The target is dihydroneopterin aldolase: MADDKIILTGMLFYGHHGVTDEEQRLGQRFLVDVELETDTRAAGQRDDITQAVNYAAVYLSTKEVVEGESRRLIEAVAEGIASRILEEQPVRGARVRVTKPSPPIPGAVLSGAAVEIYRRGEVVGKPQKETLDGEKTTAV

The starting minibinder is: GNDEIASRVGKIIFKSEELDDIRFWLLRKLSSLSEEEQDEFFEEAAEILDNYDDEEIVEKLEELKEND

This is the structural model for those sequences.
């Protein structure tokens, strides 16, 4: 089965997330990496852009979350990114890593502090018992 | 507002990891101030931001750090 991914790596944004009010006021750089689980075969074999995940749109949605409303936790930032991607893109899952490259830990010597999450898309392939795709909420 | 001024200061001192000492000093300085004192700090910073380029702003922040 396809274990294909679309990967956006090293996306750098300036955001205002942090535990303290001062950290939120000053802001800092956040590094985001995203892996999207999707079957890329149809798009690749046919050179068909309509079958491809729009990773430019993924970049922009990620930017909007990171540069948007302040959150206290990078866990919340990661959740917001994953939620936007899964809502907007036809992917089976999204892995999101959010890193503070210069976390405000006095005296610390490290390359960053990060969270990484994985969230599965709401439509999980069930080849047998096919429940109504999305119909249980909106089509209803 | 003062949050926009704080963001401008942050963007300047976050341009390089070499400025992390100024950033950490500023975070500690602000945490020691009341909300009104922080507002006064950023109101004064706004005048500096309007009159100086980024390099000069870094130099003035370094002077403040050394005098603290």
């Amino acid at each position: 089965m396809a274990d294909d991914k679309i990967i956006l790596t090293g996306m750098l944004f300036y955001g205002h997330h942090g535990v303290t009010d001062e950290e939120q006021r000053l802001g800092q750089r956040f590094l985001v990496d995203v892996e999207l689980e999707t079957d890329t075969r149809a798009a690749g074999q046919r050179d068909d852009i309509t079958q491809a995940v729009n990773y430019a749109a993924v970049y922009l949605s990620t930017k909007e979350v990171v540069e948007g409303e302040s959150r206290r936790l990078i866990e919340a930032v990661a959740e917001g990114i994953a939620s936007r991607i899964l809502e907007e893109q036809p992917v089976r899952g999204a892995r999101v890593r959010v890193t503070k490259p210069s976390p405000p830990i006095p005296g610390a010597v490290l390359s960053g502090a990060a969270v990484e999450i994985y969230r599965r898309g709401e439509v999980v392939g069930k080849p047998q018992k096919e429940t109504l795709d999305g119909e249980k909420t909106t089509a209803v | 507002g003062n949050d926009e001024i704080a963001s401008r200061v942050g963007k300047i001192i976050f341009k390089s990891e070499e400025l992390d000492d100024i950033r950490f000093w500023l975070l500690r300085k602000l945490s020691s101030l009341s909300e009104e004192e922080q507002d006064e700090f950023f109101e004064e910073a706004a005048e500096i931001l309007d009159n100086y380029d980024d390099e000069e702003i870094v130099e003035k922040l370094e002077e403040l750090k050394e005098n603290d």

All structures and binding outcomes here are computed predictions, not measurements.

Problem: Before I order the binder swaps K11→T, D20→E and F42→H, tell me: do they hurt predicted binding?

Solution: Yes, predicted binding suffers. In the template, meaning the best design so far, K11 lies against target Y14, D20 hydrogen-bonds to target S102, and F42 rests on target R25. The variant cannot be placed reliably, and no single swap can be blamed.

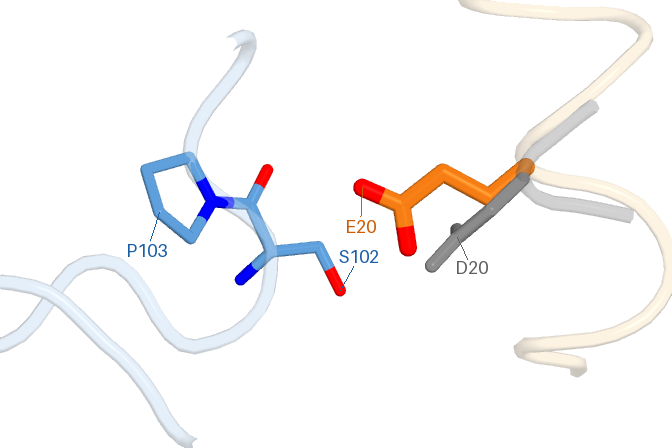
D20→E, overlaid on the template's pose near target S102 and P103, with the old side chain gray, the new one orange and target residues blue. Throughout, dashed lines are the polar contacts of just the one model drawn; the text goes by what most predictions agree on, which may be fewer bonds.

Problem: True or false: D20→Y, S31→N and Q38→H change predicted binding very little.

Solution: False; predicted binding deteriorates. Binder D20 and Q38 normally hydrogen-bond to target S102 and R25 respectively, while binder S31 touches target E22. All three replacements are larger, so crowding is possible, but the new pose is too uncertain to tell.

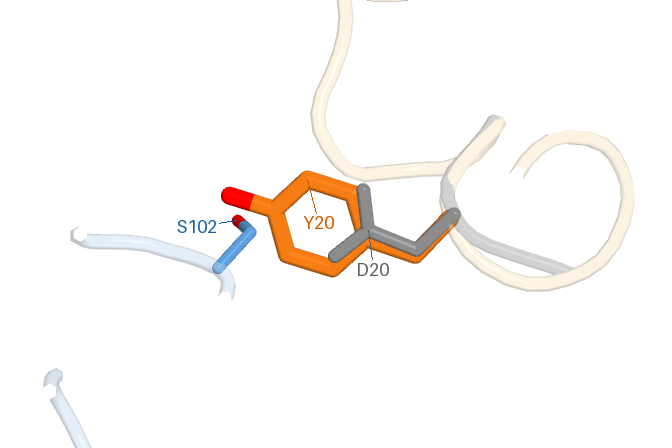
D20→Y, overlaid on the template's pose beside target S102.

Problem: Tell me whether the variant with K15→W, D20→T and F24→V gains or loses predicted affinity.

Solution: It loses predicted affinity and has no dependable pose. Binder K15 bonds to target R29 through its backbone, which tryptophan could also do. Valine, however, probably covers target P103 and P104 less well than the F24 ring, and threonine may miss target S102.

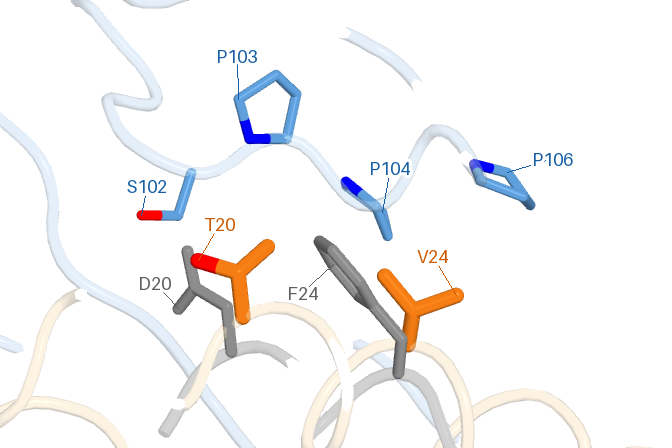
F24→V and D20→T near target S102, P103, P104 and P106.

Problem: Does F42→D weaken or strengthen modelled binding?

Solution: It weakens modelled binding. F42, in the binder's third helix, lies against target R25. Aspartate might seem a natural partner for arginine, yet no convincing pose emerges, suggesting that a broad packing surface matters more here than opposite charge.

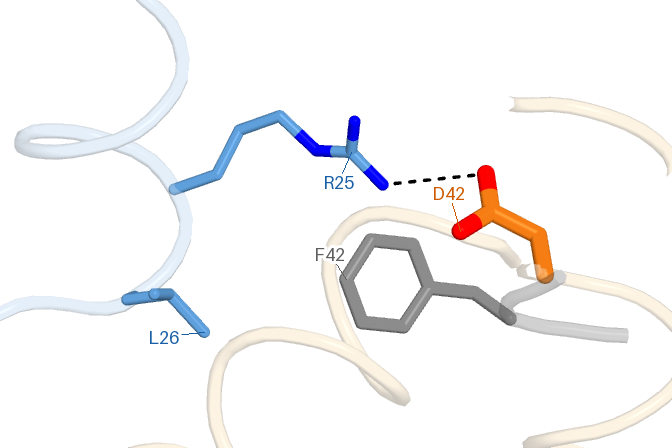
F42→D beside target R25 and L26.

Problem: Is it correct to say that R28→I outperforms the template in predicted binding?

Solution: No; it is predicted to underperform. R28, in the binder's second helix, has no lasting target contact, and the variant's placement is uncertain. The contacts do not explain this step.

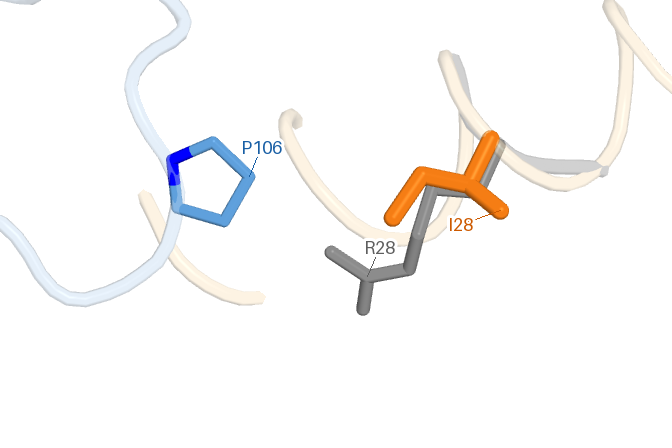
R28→I with target P106.

Problem: Before I put G10→W on the order sheet, does it hurt predicted binding?

Solution: Yes, predicted binding suffers. G10, in the binder's first helix, makes a backbone hydrogen bond to target Y14. Glycine allows a close approach that tryptophan probably blocks, although there is no trustworthy pose to confirm this.

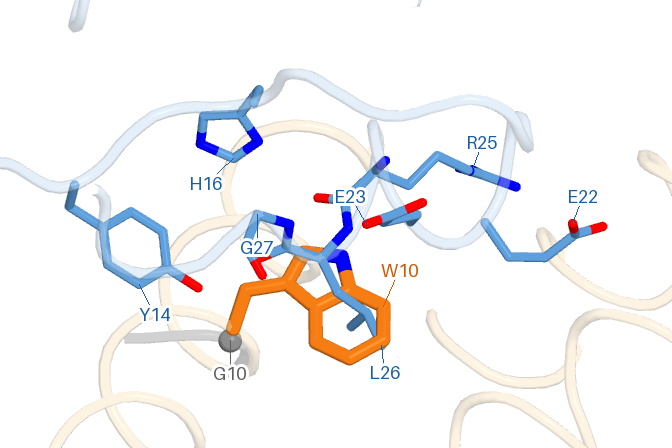
G10→W, overlaid on the template's pose among target Y14, H16, R25, L26 and their neighbors.

Problem: True or false: S7→T, F14→E and R28→F leave predicted binding much as it is.

Solution: False; predicted binding improves greatly, and this variant becomes the template. Binder T7 keeps the hydrogen bond to target H16 and, with an extra methyl group, now packs against H16 and Y14. Binder F14 lies across target Y14, G27 and Q28, whereas E14 rests against target R29 and hydrogen-bonds to its backbone. Binder F28 makes no steady contact.

Elsewhere, binder R23 gains packing on target Q28, while binder G10, F24 and L30 lose contacts with target Y14, P104 and L26 respectively. The credit cannot be divided among the swaps.

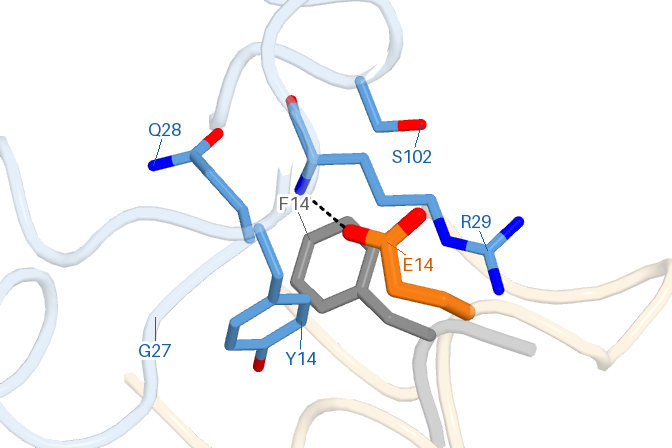
F14→E among target Y14, G27, Q28, R29 and S102.

Problem: Tell me whether the Q38→R variant gains or loses predicted affinity.

Solution: It loses a great deal of predicted affinity. Q38, in the binder's third helix, hydrogen-bonds to target R25. Arginine would bring two positive charges together, a plausible reason why the variant finds no settled pose.

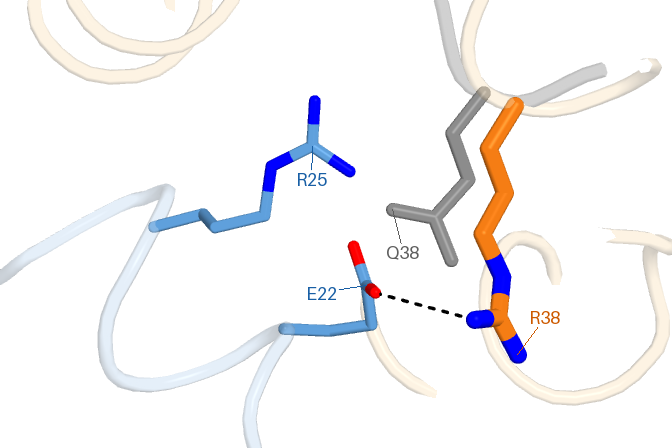
Q38→R near target E22 and R25.

Problem: Does E14→D weaken or strengthen modelled binding?

Solution: It strengthens modelled binding, and D14 joins the template. It keeps glutamate's contacts with target R29, adds a salt bridge and a hydrogen bond from its own backbone to that residue, and packs against target Y14 and Q28. Binder G10 recovers its bond to target Y14, and binder F24 shifts from target P106 onto P103 and P104. The shorter acid probably lets the first helix sit more snugly against the target's strands.

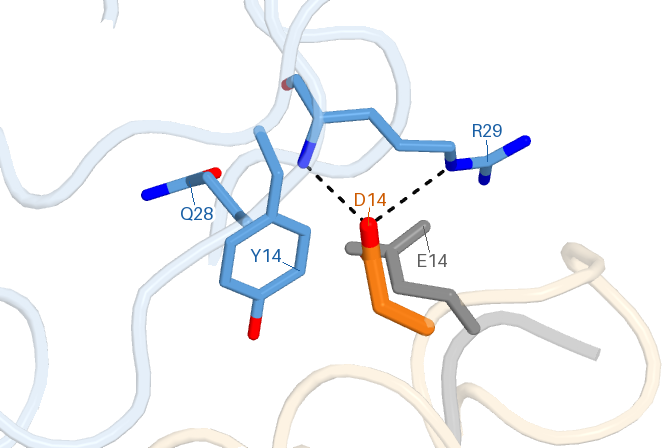
E14→D among target Y14, Q28 and R29.

Problem: Is it correct to say that D14→H outperforms the template in predicted binding?

Solution: No; it is predicted to underperform. Histidine retains only the packing against target Q28. Binder D20 and R23 also lose hydrogen bonds to target S102 and Q28 respectively, and binder F24 leaves target P103. A larger, mostly neutral ring apparently cannot replace the carboxylate beside target R29.

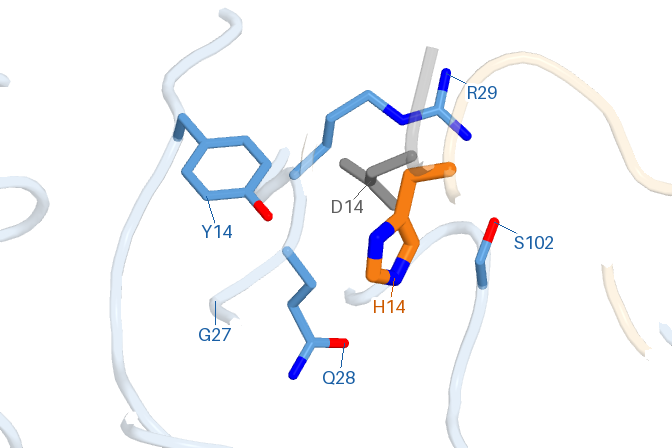
D14→H among target Y14, G27, Q28, R29 and S102.

Problem: Before I order L27→W with D39→Y, tell me: does the pair hurt predicted binding?

Solution: Yes, predicted binding suffers badly, and the pose becomes unreliable. Binder L27 nestles among target E22, E23, L26 and P104, where tryptophan may be too bulky. Tyrosine cannot reproduce the salt bridge from binder D39 to target R25. Either swap could be responsible.

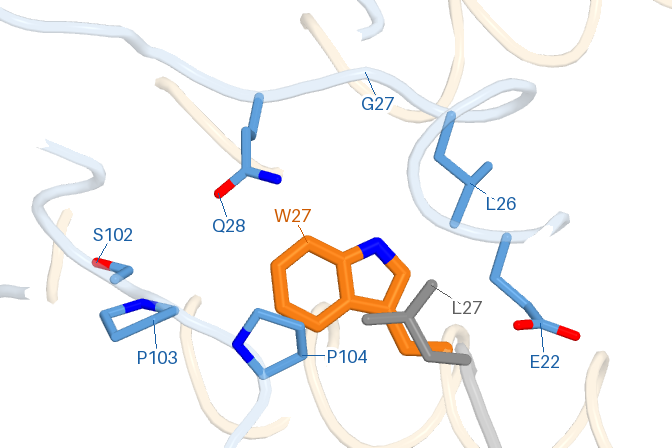
L27→W near target E22, L26, P104 and their neighbors.

Problem: True or false: E17→P and F28→I change predicted binding very little.

Solution: False; predicted binding improves, and both swaps enter the template. Binder E17 only grazes target S102, neither new residue makes a steady contact, and binder L27 loses touch with target P104, so contacts do not explain the gain. Proline may stabilize the start of the second helix, but this step does not isolate it. Isoleucine at 28, unfavorable alone earlier, here replaces a different residue in a different template.

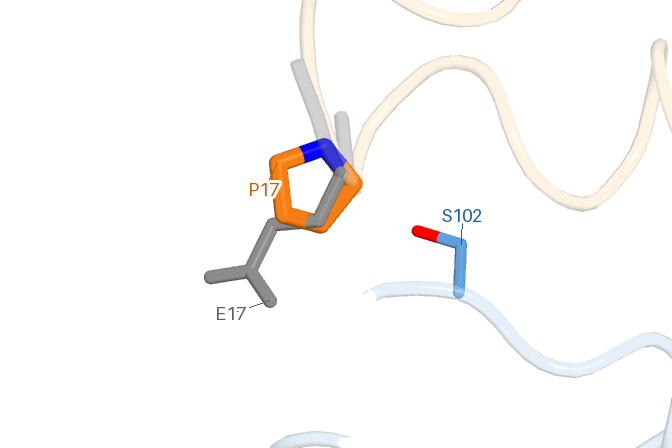
E17→P near target S102.

Problem: Tell me whether the variant with Q38→R, E62→Q and L64→M gains or loses predicted affinity.

Solution: It loses predicted affinity. In this template, binder Q38 hydrogen-bonds to both target E22 and R25. Arginine forms a salt bridge with E22 but sits near the like charge of R25, so a neutral amide seems better suited to this mixed pair. Binder L27 regains target P104. The other swaps, in the fourth helix, make no steady target contact but could still contribute.

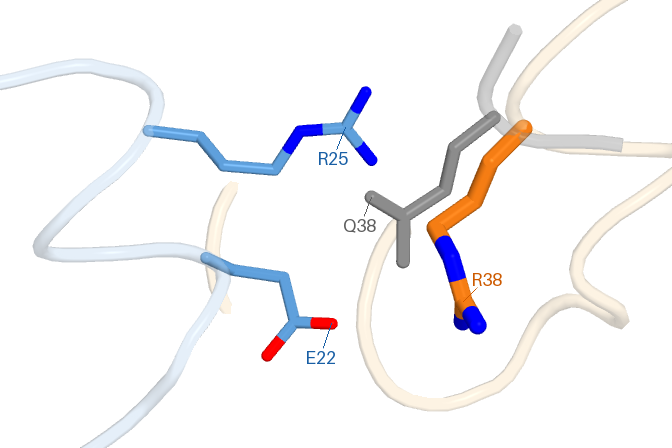
Q38→R beside target E22 and R25.

Problem: Do D14→E, S31→N and E62→Q together weaken or strengthen modelled binding?

Solution: They weaken modelled binding sharply, leaving no credible pose. Lengthening the acid undoes the favorable swap beside target R29, and asparagine may fit less well than serine against target E22. An earlier template accommodates E14, so that swap may not explain the whole drop.

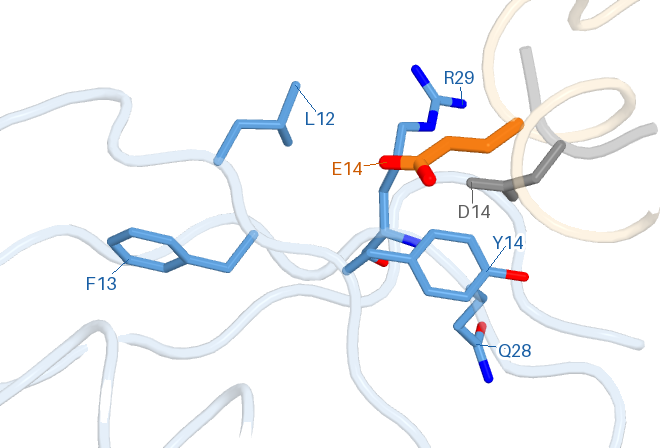
D14→E, overlaid on the template's pose near target L12, F13, Y14, Q28 and R29.

Problem: Is it correct to say that the variant with D14→E, Q38→R and D54→E outperforms the template in predicted binding?

Solution: No; it is predicted to fall far short, with its placement unresolved. Single-swap steps already favor binder D14 beside target R29 and binder Q38 beside target R25, and this variant gives up both. The effect of D54→E, in the fourth helix, is unknown.

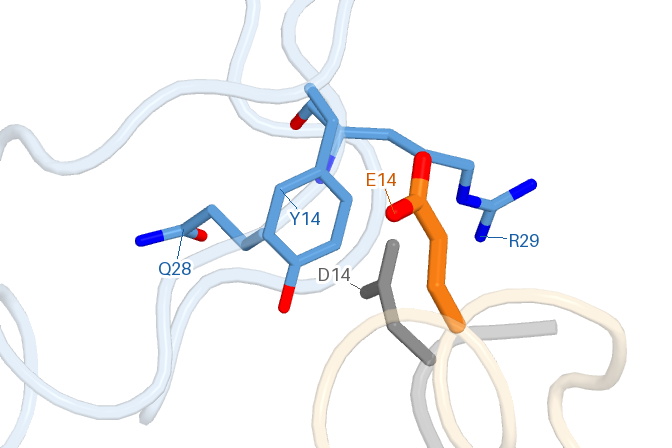
D14→E, overlaid on the template's pose near target Y14, Q28 and R29.

Problem: Before L27→A and F42→Y go on the order sheet, do they hurt predicted binding?

Solution: Yes, predicted binding suffers greatly. Alanine merely brushes target E22 and L26 and no longer reaches E23. Tyrosine stays against target R25 but loses target L26. Binder L30 also leaves target L26, and binder D39 loses its salt bridge to target R25. Together, the swaps appear to loosen the packing around this target helix.

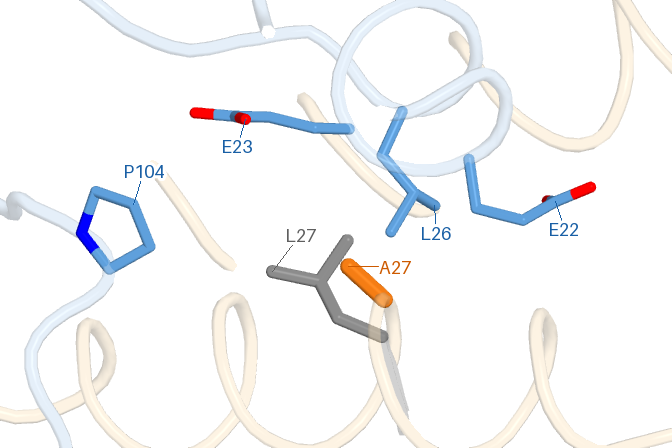
L27→A near target E22, E23, L26 and P104.

The best design overall carries S7→T, F14→D, E17→P and R28→I. It has a confidently modelled interface and is predicted to bind far better than the start.

Its sequence is: GNDEIATRVGKIIDKSPELDDIRFWLLIKLSSLSEEEQDEFFEEAAEILDNYDDEEIVEKLEELKEND

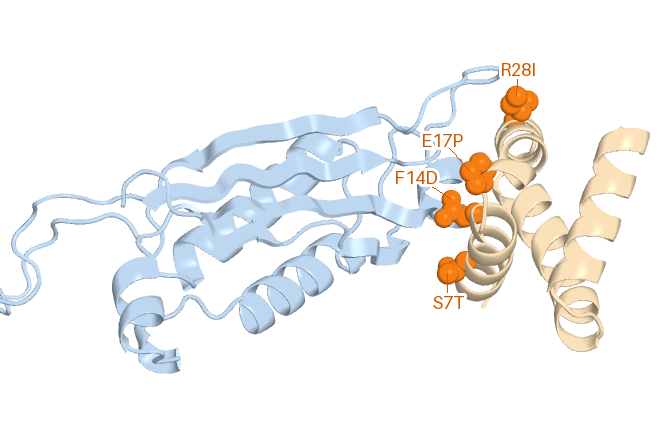
The final complex, with the target pale blue, the binder pale orange and side chains that differ from the start as orange spheres.

Along the binder's first helix, the predictions favor a close fit to the target's strands. The clearest preference is aspartate at binder position 14, facing target R29, over glutamate or histidine. Glycine at 10 is preferred to bulky tryptophan beside target Y14. Threonine at 7 fits against target Y14 and H16, though its benefit is never isolated.

Around the target helix bearing E22, R25 and L26, they favor binder leucines at 27 and 30, phenylalanine at 42, neutral glutamine at 38, and acids at 3 and 39 to pair with target R25. At the target's S102–P104 loop, they favor keeping binder D20 and R23 for hydrogen bonds and F24 to cover the prolines. Apart from positions 38 and 42, these preferences rest on modelled contacts or combined swaps.

The predictions argue against arginine at binder position 38, aspartate at 42 and, less certainly, a side chain much larger or smaller than leucine at 27.